Biochemist: An aspartate sits at the heart of this site, hydrogen-bonded to the backbone of a nanobody's CDR2 loop. It belongs to our target, a DUF4274 domain-containing protein from the Terrabacteria group.

Target sequence: MVYNDLRSKLNEYNWDDGFEIPKQILAAPSCDLALALEIFYLSDGYAFLDDSTKTTDLKEWRKFITVLYDDILNNKFPKTSTAFEIPLSQVQKYKLQKKGISKIFLTDL

Starting nanobody: EVQLVESGGGLVKPGGSLRLSCAASGFTFSRKAMAWFRQAPGKEREFVSAIGPAGVTEYADSVKGRFTISRDNAKNSLYLQMNSLRAEDTAVYYCAAARRFYDVGDAEDYFVWGQGTLVTVSS

Backbone model:
């Protein structure tokens, strides 16, 4: 599946439909770091990084987001020329940096 | 045209319940964090609750356990179920959409606001 097909699948996807489509996109060879980070933030990744969701009973989300977080940290996704602006304020980035969150989640591509 | 329209406000006795709705149009609702804020007369607008695109929620301490935020991305709709209402919950309630995915507590981070719906909790 080529990159433009992955982009189209993400654009048509509704988060009410569970996590299978995002998982398929992330498993494709053409999924790059920019797309993986976009999916991470669209799936409430900031809440995972901020650790404010410990009391949330969203087991499928937590399993999905934890795997994606680990895969990004372990450089599963190739860095390409694709741009992505991290959708966080400077205050949010500063707070996460102070918590020791890796720059891979905080640096625009 | 980007638009948020609240409904469901009204007069209710203490201990009662109301369900607020917010219909969204003109933007990709399923990709935005959504929130409820409220403003009582003579007070600053305050955060009530927020929900991210994947359904992760946040609540102000004053409403935890009594209010439930939810969203239906297929209907472009946001909801607030309010139970065990108190006089201090009397306010105009506003639906808002975030400029970015996540800013739950700072009103300046929201780019679209509804006109508000009045909730009055009174004997």

How do they meet?

Structural biologist: Numbering each chain sequentially, without an antibody scheme, that aspartate is target D44, held by binder residues 54 to 56. Binder R31 in CDR1 forms a salt bridge with target E38, while CDR3 lies against target Y41, L42, P87 and L88. All structures and binding effects here are computed, with none tested experimentally.

Biochemist: What does G52→A/V56→Y do in CDR2?

Structural biologist: G52 grazes target D44, and V56 nestles against target D44, A47, L58 and W61. The variant is predicted to bind more weakly. It has no reliable placement, perhaps because the added bulk crowds the loop.

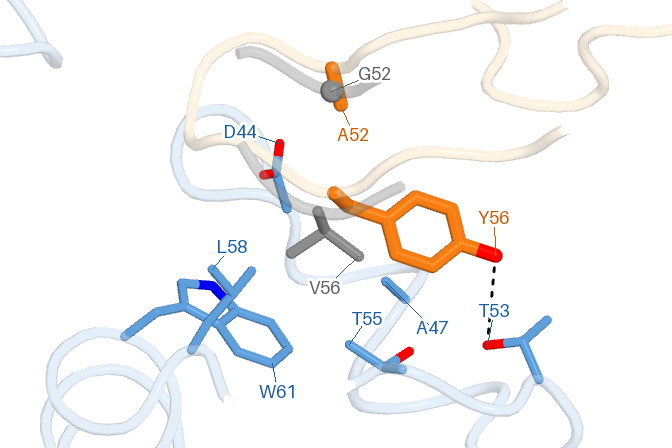
G52→A/V56→Y near target D44, L58 and W61, with old side chains gray, new ones orange and target residues blue. The close-ups each come from a single predicted structure, whose polar contacts are dashed; only those that persist from model to model count as bonds in the text.

Biochemist: And A54→N/Y102→E?

Structural biologist: A54 rests on target S43 and D44, and Y102 in CDR3 on target L88. The pair is predicted to weaken binding. Its pose is uncertain, though crowding at 54 or a charge beside leucine could be responsible.

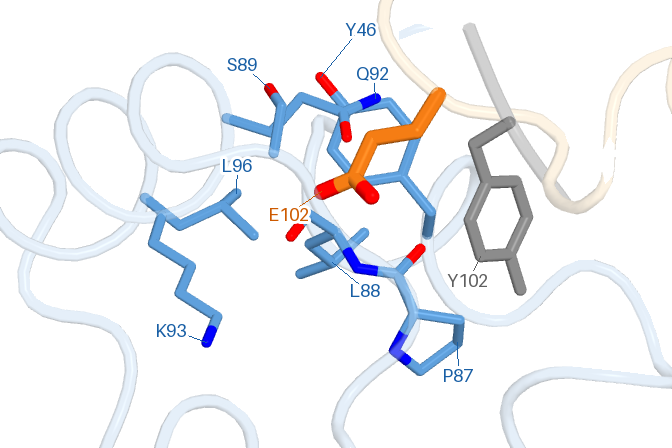
Y102→E, overlaid on the earlier pose, near target P87, L88 and Q92.

Biochemist: What about S30→R/R100→V?

Structural biologist: S30 in CDR1 brushes target W15, and R100 in CDR3 leans on target P87. This variant is predicted to bind more tightly and becomes the current lead. R30 hydrogen-bonds to the backbone of target N11 and Y13, while V100 meets target Y41 and P87. Longer polar reach and better nonpolar packing may both contribute.

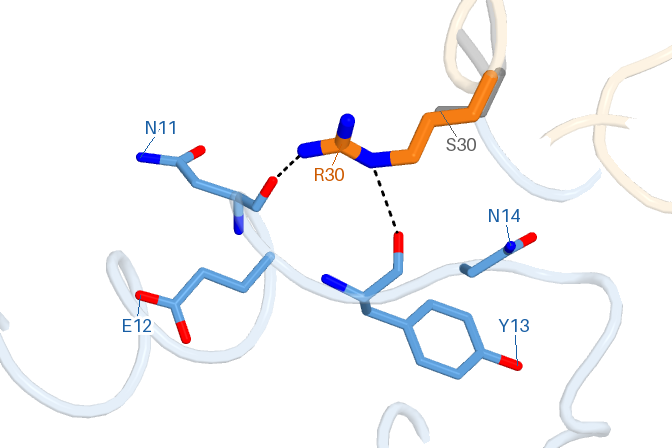
S30→R beside target N11, Y13 and N14.

Biochemist: How does G52→R/A54→H compare with that lead?

Structural biologist: G52 lies near target D44, and A54 fits against target F19, S43 and D44. Binding is predicted to be much weaker. No dependable pose emerges, suggesting too little room for these large side chains.

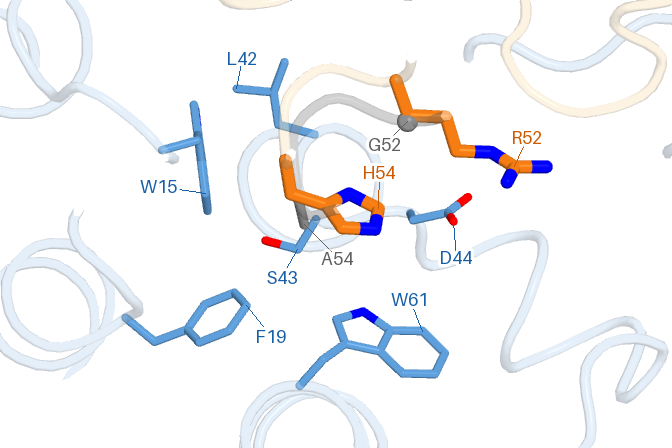
G52→R/A54→H near target F19, S43 and D44.

Biochemist: Take R30→N/D103→R.

Structural biologist: R30 holds the target backbone, and D103 in CDR3 forms a salt bridge with target K95. Together the edits are predicted to be harmful. N30 only skims target N14 and W15, and R103 finds no steady partner. Shorter reach or charge reversal could explain it.

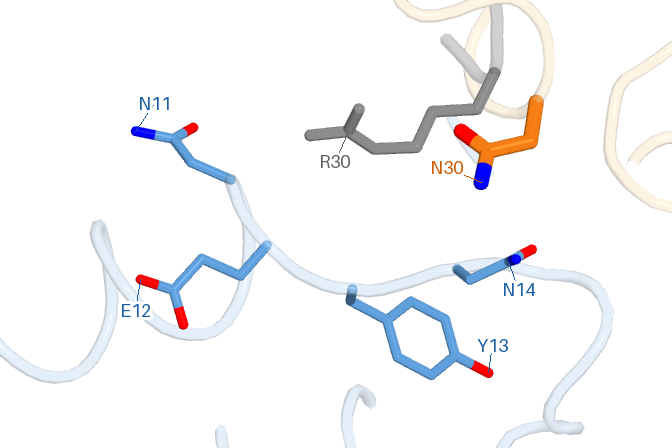
R30→N beside target N11, Y13 and N14.

Biochemist: What happens with V56→H alone?

Structural biologist: V56 sits against target D44, L58 and W61. Histidine is predicted to weaken binding greatly. The complex cannot be placed with confidence; this largely hydrophobic patch probably prefers a compact, nonpolar side chain.

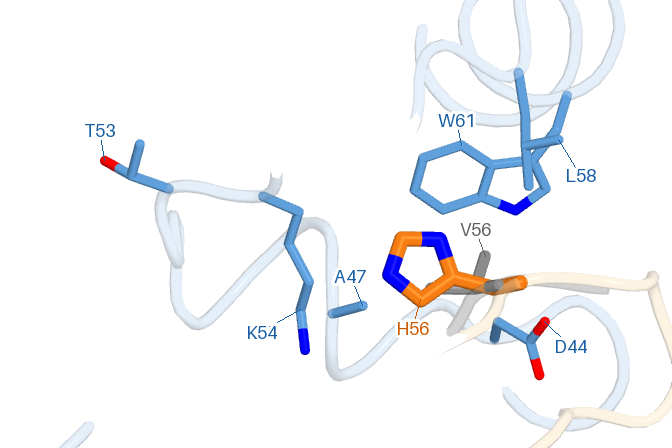
V56→H near target D44, L58 and W61.

Biochemist: And D103→I/D109→S in CDR3?

Structural biologist: D103 pairs with target K95, and D109 just reaches target Q92. The variant is predicted to bind more weakly. Neither replacement keeps a steady contact, and neighboring CDR3 packing shifts. Lost polar contacts may matter, but the edits cannot be separated.

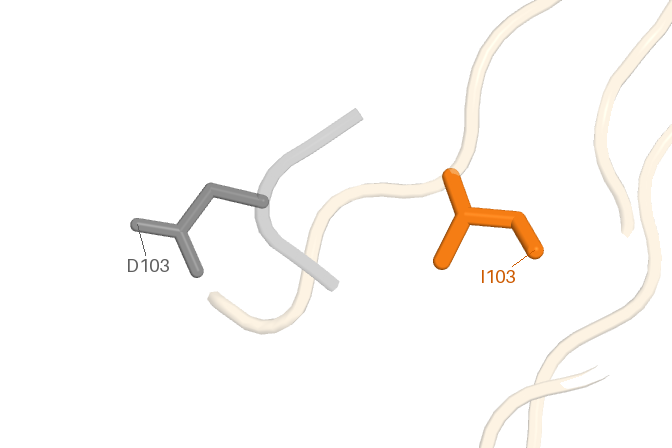
D103→I, with the old binder overlaid on the new pose and no target residue close enough to draw.

Biochemist: What of E58→S/R99→I?

Structural biologist: E58 in CDR2 grazes target S52 and T53, while R99 in CDR3 rests on target P87. These edits are predicted to strengthen binding, and both carry forward. S58 meets target K54, and I99 only brushes P87. Binder Y102 and D103 gain hydrogen bonds to target Q92 and S52, respectively, so the smaller residues may let the loops settle better.

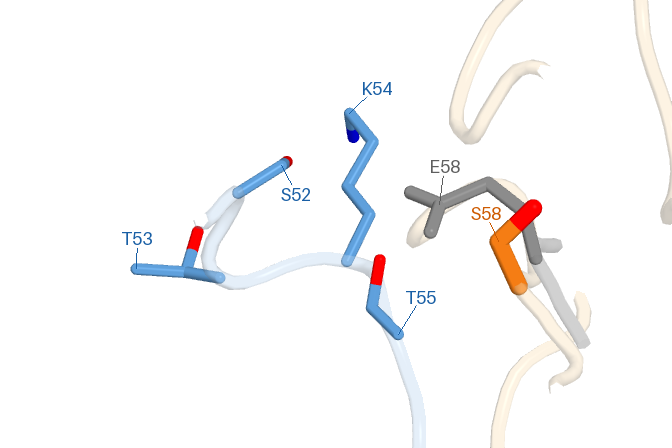
E58→S near target S52, T53 and K54.

Biochemist: How does T57→Q/S58→N fare?

Structural biologist: Binder T57 hydrogen-bonds to target T56, and S58 touches target K54. The combination is predicted to be harmful. Both replacements make only glancing contacts, and binder Y102 loses its bond to target Q92, suggesting a looser fit.

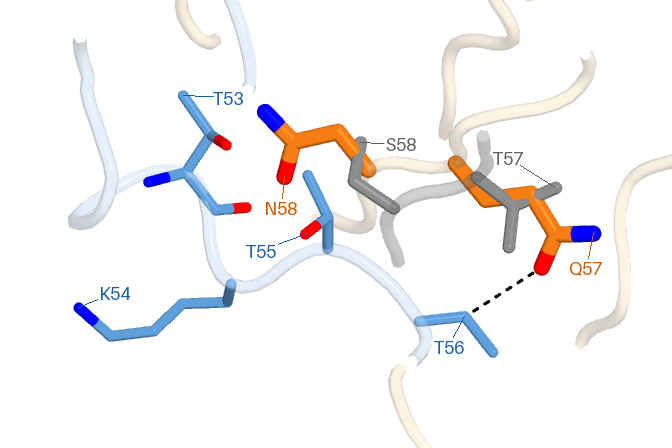
T57→Q/S58→N alongside target T53 through T56.

Biochemist: And A54→I?

Structural biologist: A54 is tucked against target F19, S43 and D44, its backbone bonded to D44. Isoleucine is predicted to make binding far weaker. No trustworthy pose results, and the likely reason is that a branched side chain overfills this space.

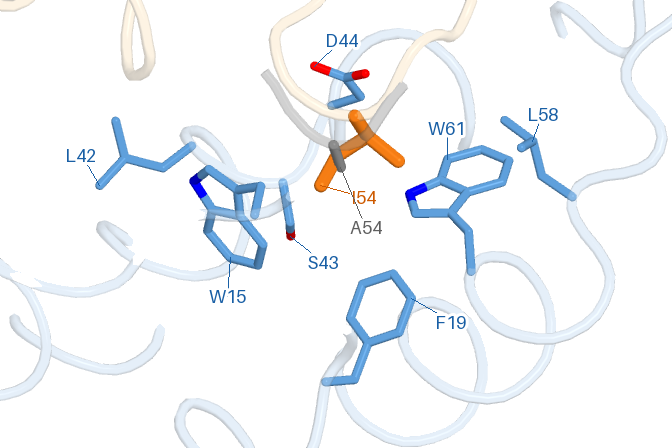
A54→I among target F19, S43 and D44.

Biochemist: What does T57→Q do by itself?

Structural biologist: T57 has those hydrogen bonds to target T56. The edit is predicted to be harmless, and the current lead stays. Q57 merely skims target K54 and T55, so the bonds seem dispensable. That points to S58→N, alone or in combination, as the earlier liability.

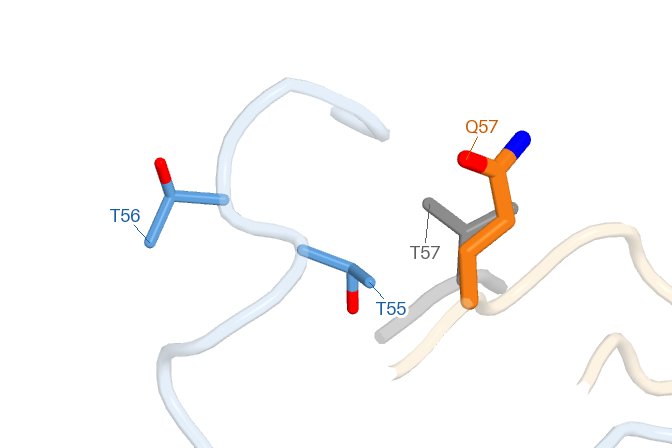
T57→Q beside target T55 and T56.

Biochemist: Consider P53→I/Y102→F.

Structural biologist: P53 in CDR2 touches target W15; Y102 lies against target Y46 and hydrogen-bonds to Q92. This variant is predicted to bind more tightly and becomes the current lead. I53 contacts target W15 and L42, and its backbone bonds to D44, plausibly through the amide hydrogen that proline lacks. F102 stays against Q92 without the hydrogen bond, and its share of the gain is unclear.

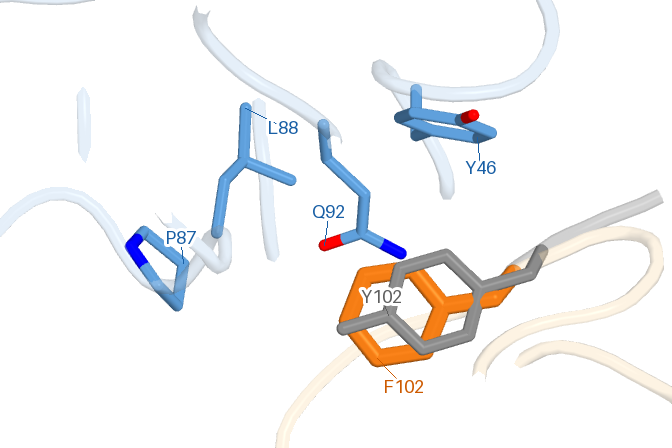
Y102→F near target Y46, L88 and Q92.

Biochemist: What about D103→N?

Structural biologist: D103 now hydrogen-bonds to target S52, close to the like charge of target D50. Predicted binding is essentially unchanged, so D103 stays. N103 bonds to target T55 and the D50 backbone, suggesting that a charge is optional here.

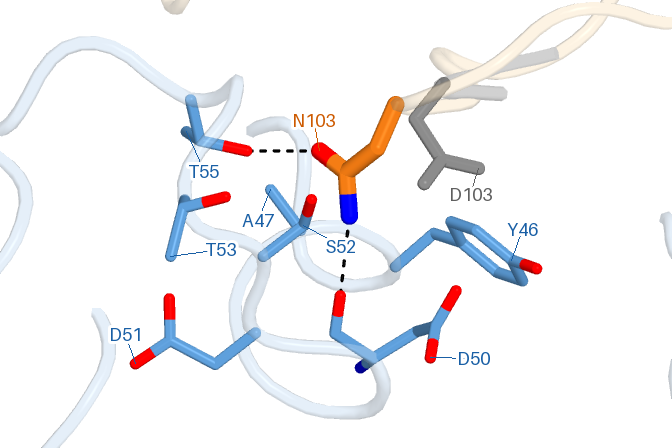
D103→N near target D50, S52 and T55.

Biochemist: And I53→W/F102→S?

Structural biologist: I53 lies against target W15 and L42, and F102 against target Q92. The pair is predicted to weaken binding sharply. W53 contacts target W15, F19 and S43, S102 bonds to Q92, and binder R31 loses its salt bridge to target E38. Tryptophan may displace CDR1, though losing the ring at 102 could also cost.

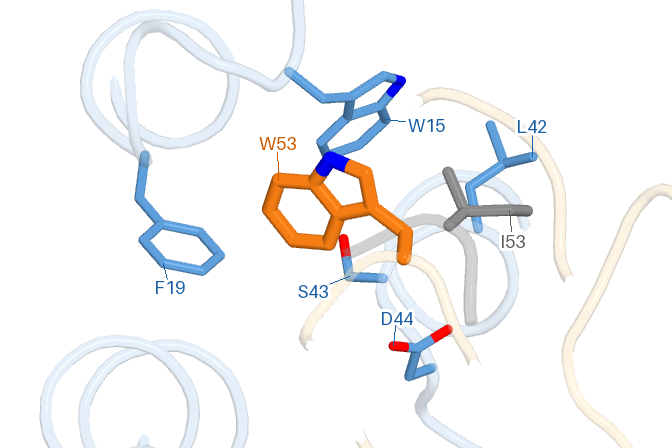
I53→W among target W15, F19 and L42.

Biochemist: How about I53→P/F102→W?

Structural biologist: Starting from those same contacts, this variant is predicted to bind more weakly. P53 loses the backbone bond to target D44 and most of its packing, while W102 still meets target Q92. Proline is therefore the likelier cause.

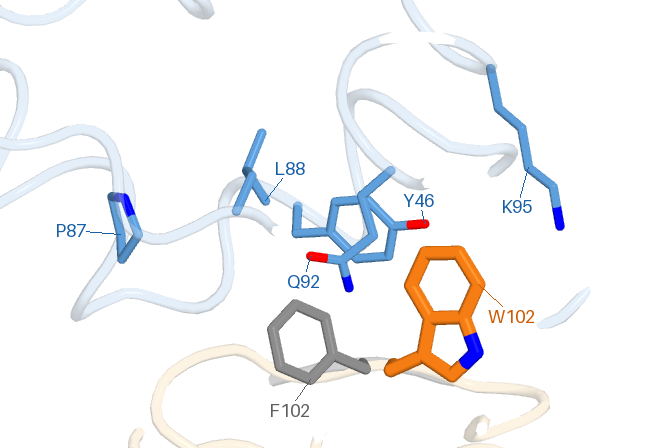
F102→W near target Y46, Q92 and K95.

Biochemist: What does T57→A/S58→R give?

Structural biologist: In the current lead, both residues lightly touch target K54, and T57 also grazes target T55. The edits are predicted to be harmful. A57 makes little contact, yet R58 gains a salt bridge with target D50, so the contacts do not explain the loss.

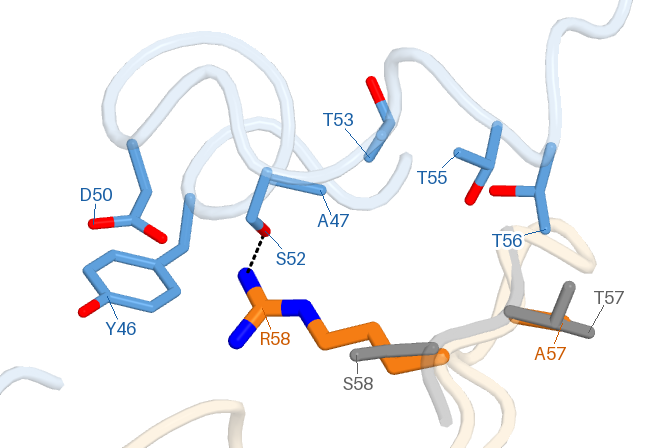
T57→A/S58→R near target D50, T55 and T56.

Biochemist: And T57→Y?

Structural biologist: T57 has only that light contact with target K54 and T55. Tyrosine is predicted to be helpful and joins the current lead. It rests on target L58, while binder I53 and I99 gain contacts with target Y41. The benefit may come from the ring's packing or from a shift across the interface.

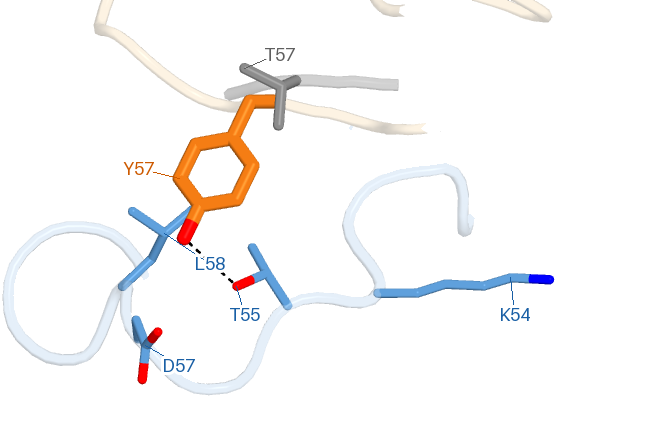
T57→Y near target K54, T55 and L58.

Biochemist: What happens with Y57→A/D103→A?

Structural biologist: Y57 leans on target L58, while D103 makes a backbone hydrogen bond to target D50 and pairs with target K95. Binding is predicted to stay about the same, and neither edit is kept. Both alanines make scant contact, but binder R30 picks up target E12 and A54 regains target F19. Such adjustments may compensate, so neither original side chain looks essential.

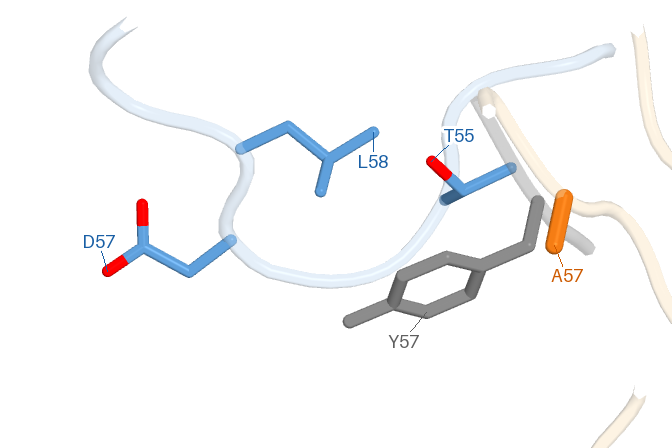
Y57→A near target T55, D57 and L58.

Biochemist: Which design ranks highest overall?

Structural biologist: The one carrying S30→R/P53→I/T57→Y/E58→S/R99→I/R100→V/Y102→F. It is predicted to bind far more tightly than the start, with a confidently modeled interface.

Final sequence: EVQLVESGGGLVKPGGSLRLSCAASGFTFRRKAMAWFRQAPGKEREFVSAIGIAGVYSYADSVKGRFTISRDNAKNSLYLQMNSLRAEDTAVYYCAAAIVFFDVGDAEDYFVWGQGTLVTVSS

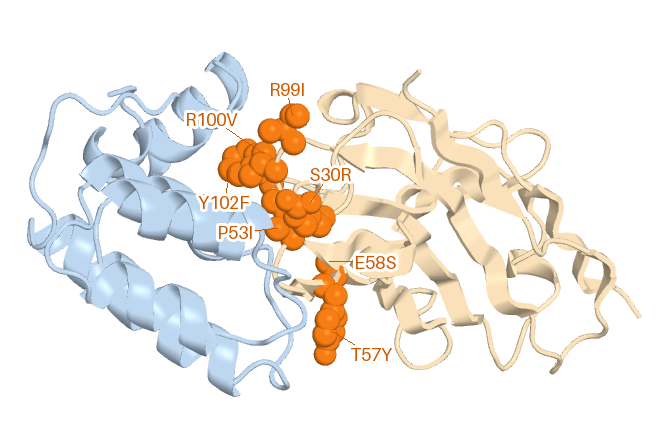
The whole final complex, with the target pale blue, the binder pale orange and side chains that differ from the start as orange spheres.

Biochemist: So what does this target want from a binder?

Structural biologist: The predictions favor a CDR2 whose backbone, from 53 to 56, cradles target D44. The clearest preferences are small A54 and compact, nonpolar V56, the latter against target L58 and W61. They also favor Y57 against target L58, although it appears replaceable.

Paired edits give less direct support to aliphatic I53 on target W15 and L42, small S58, and long R30 reaching the target backbone beside the salt bridge from binder R31 to target E38. The same goes for hydrophobic CDR3 residues, with I99 and V100 on target Y41 and F102 against target Q92, K95 and L96. Binder position 103 accepts aspartate or asparagine.

The predictions argue against bulk at binder positions 54 and 56 and, more tentatively, against enlarging G52 or S58 or putting proline or tryptophan at 53. Above all, they favor preserving the close fit around target D44.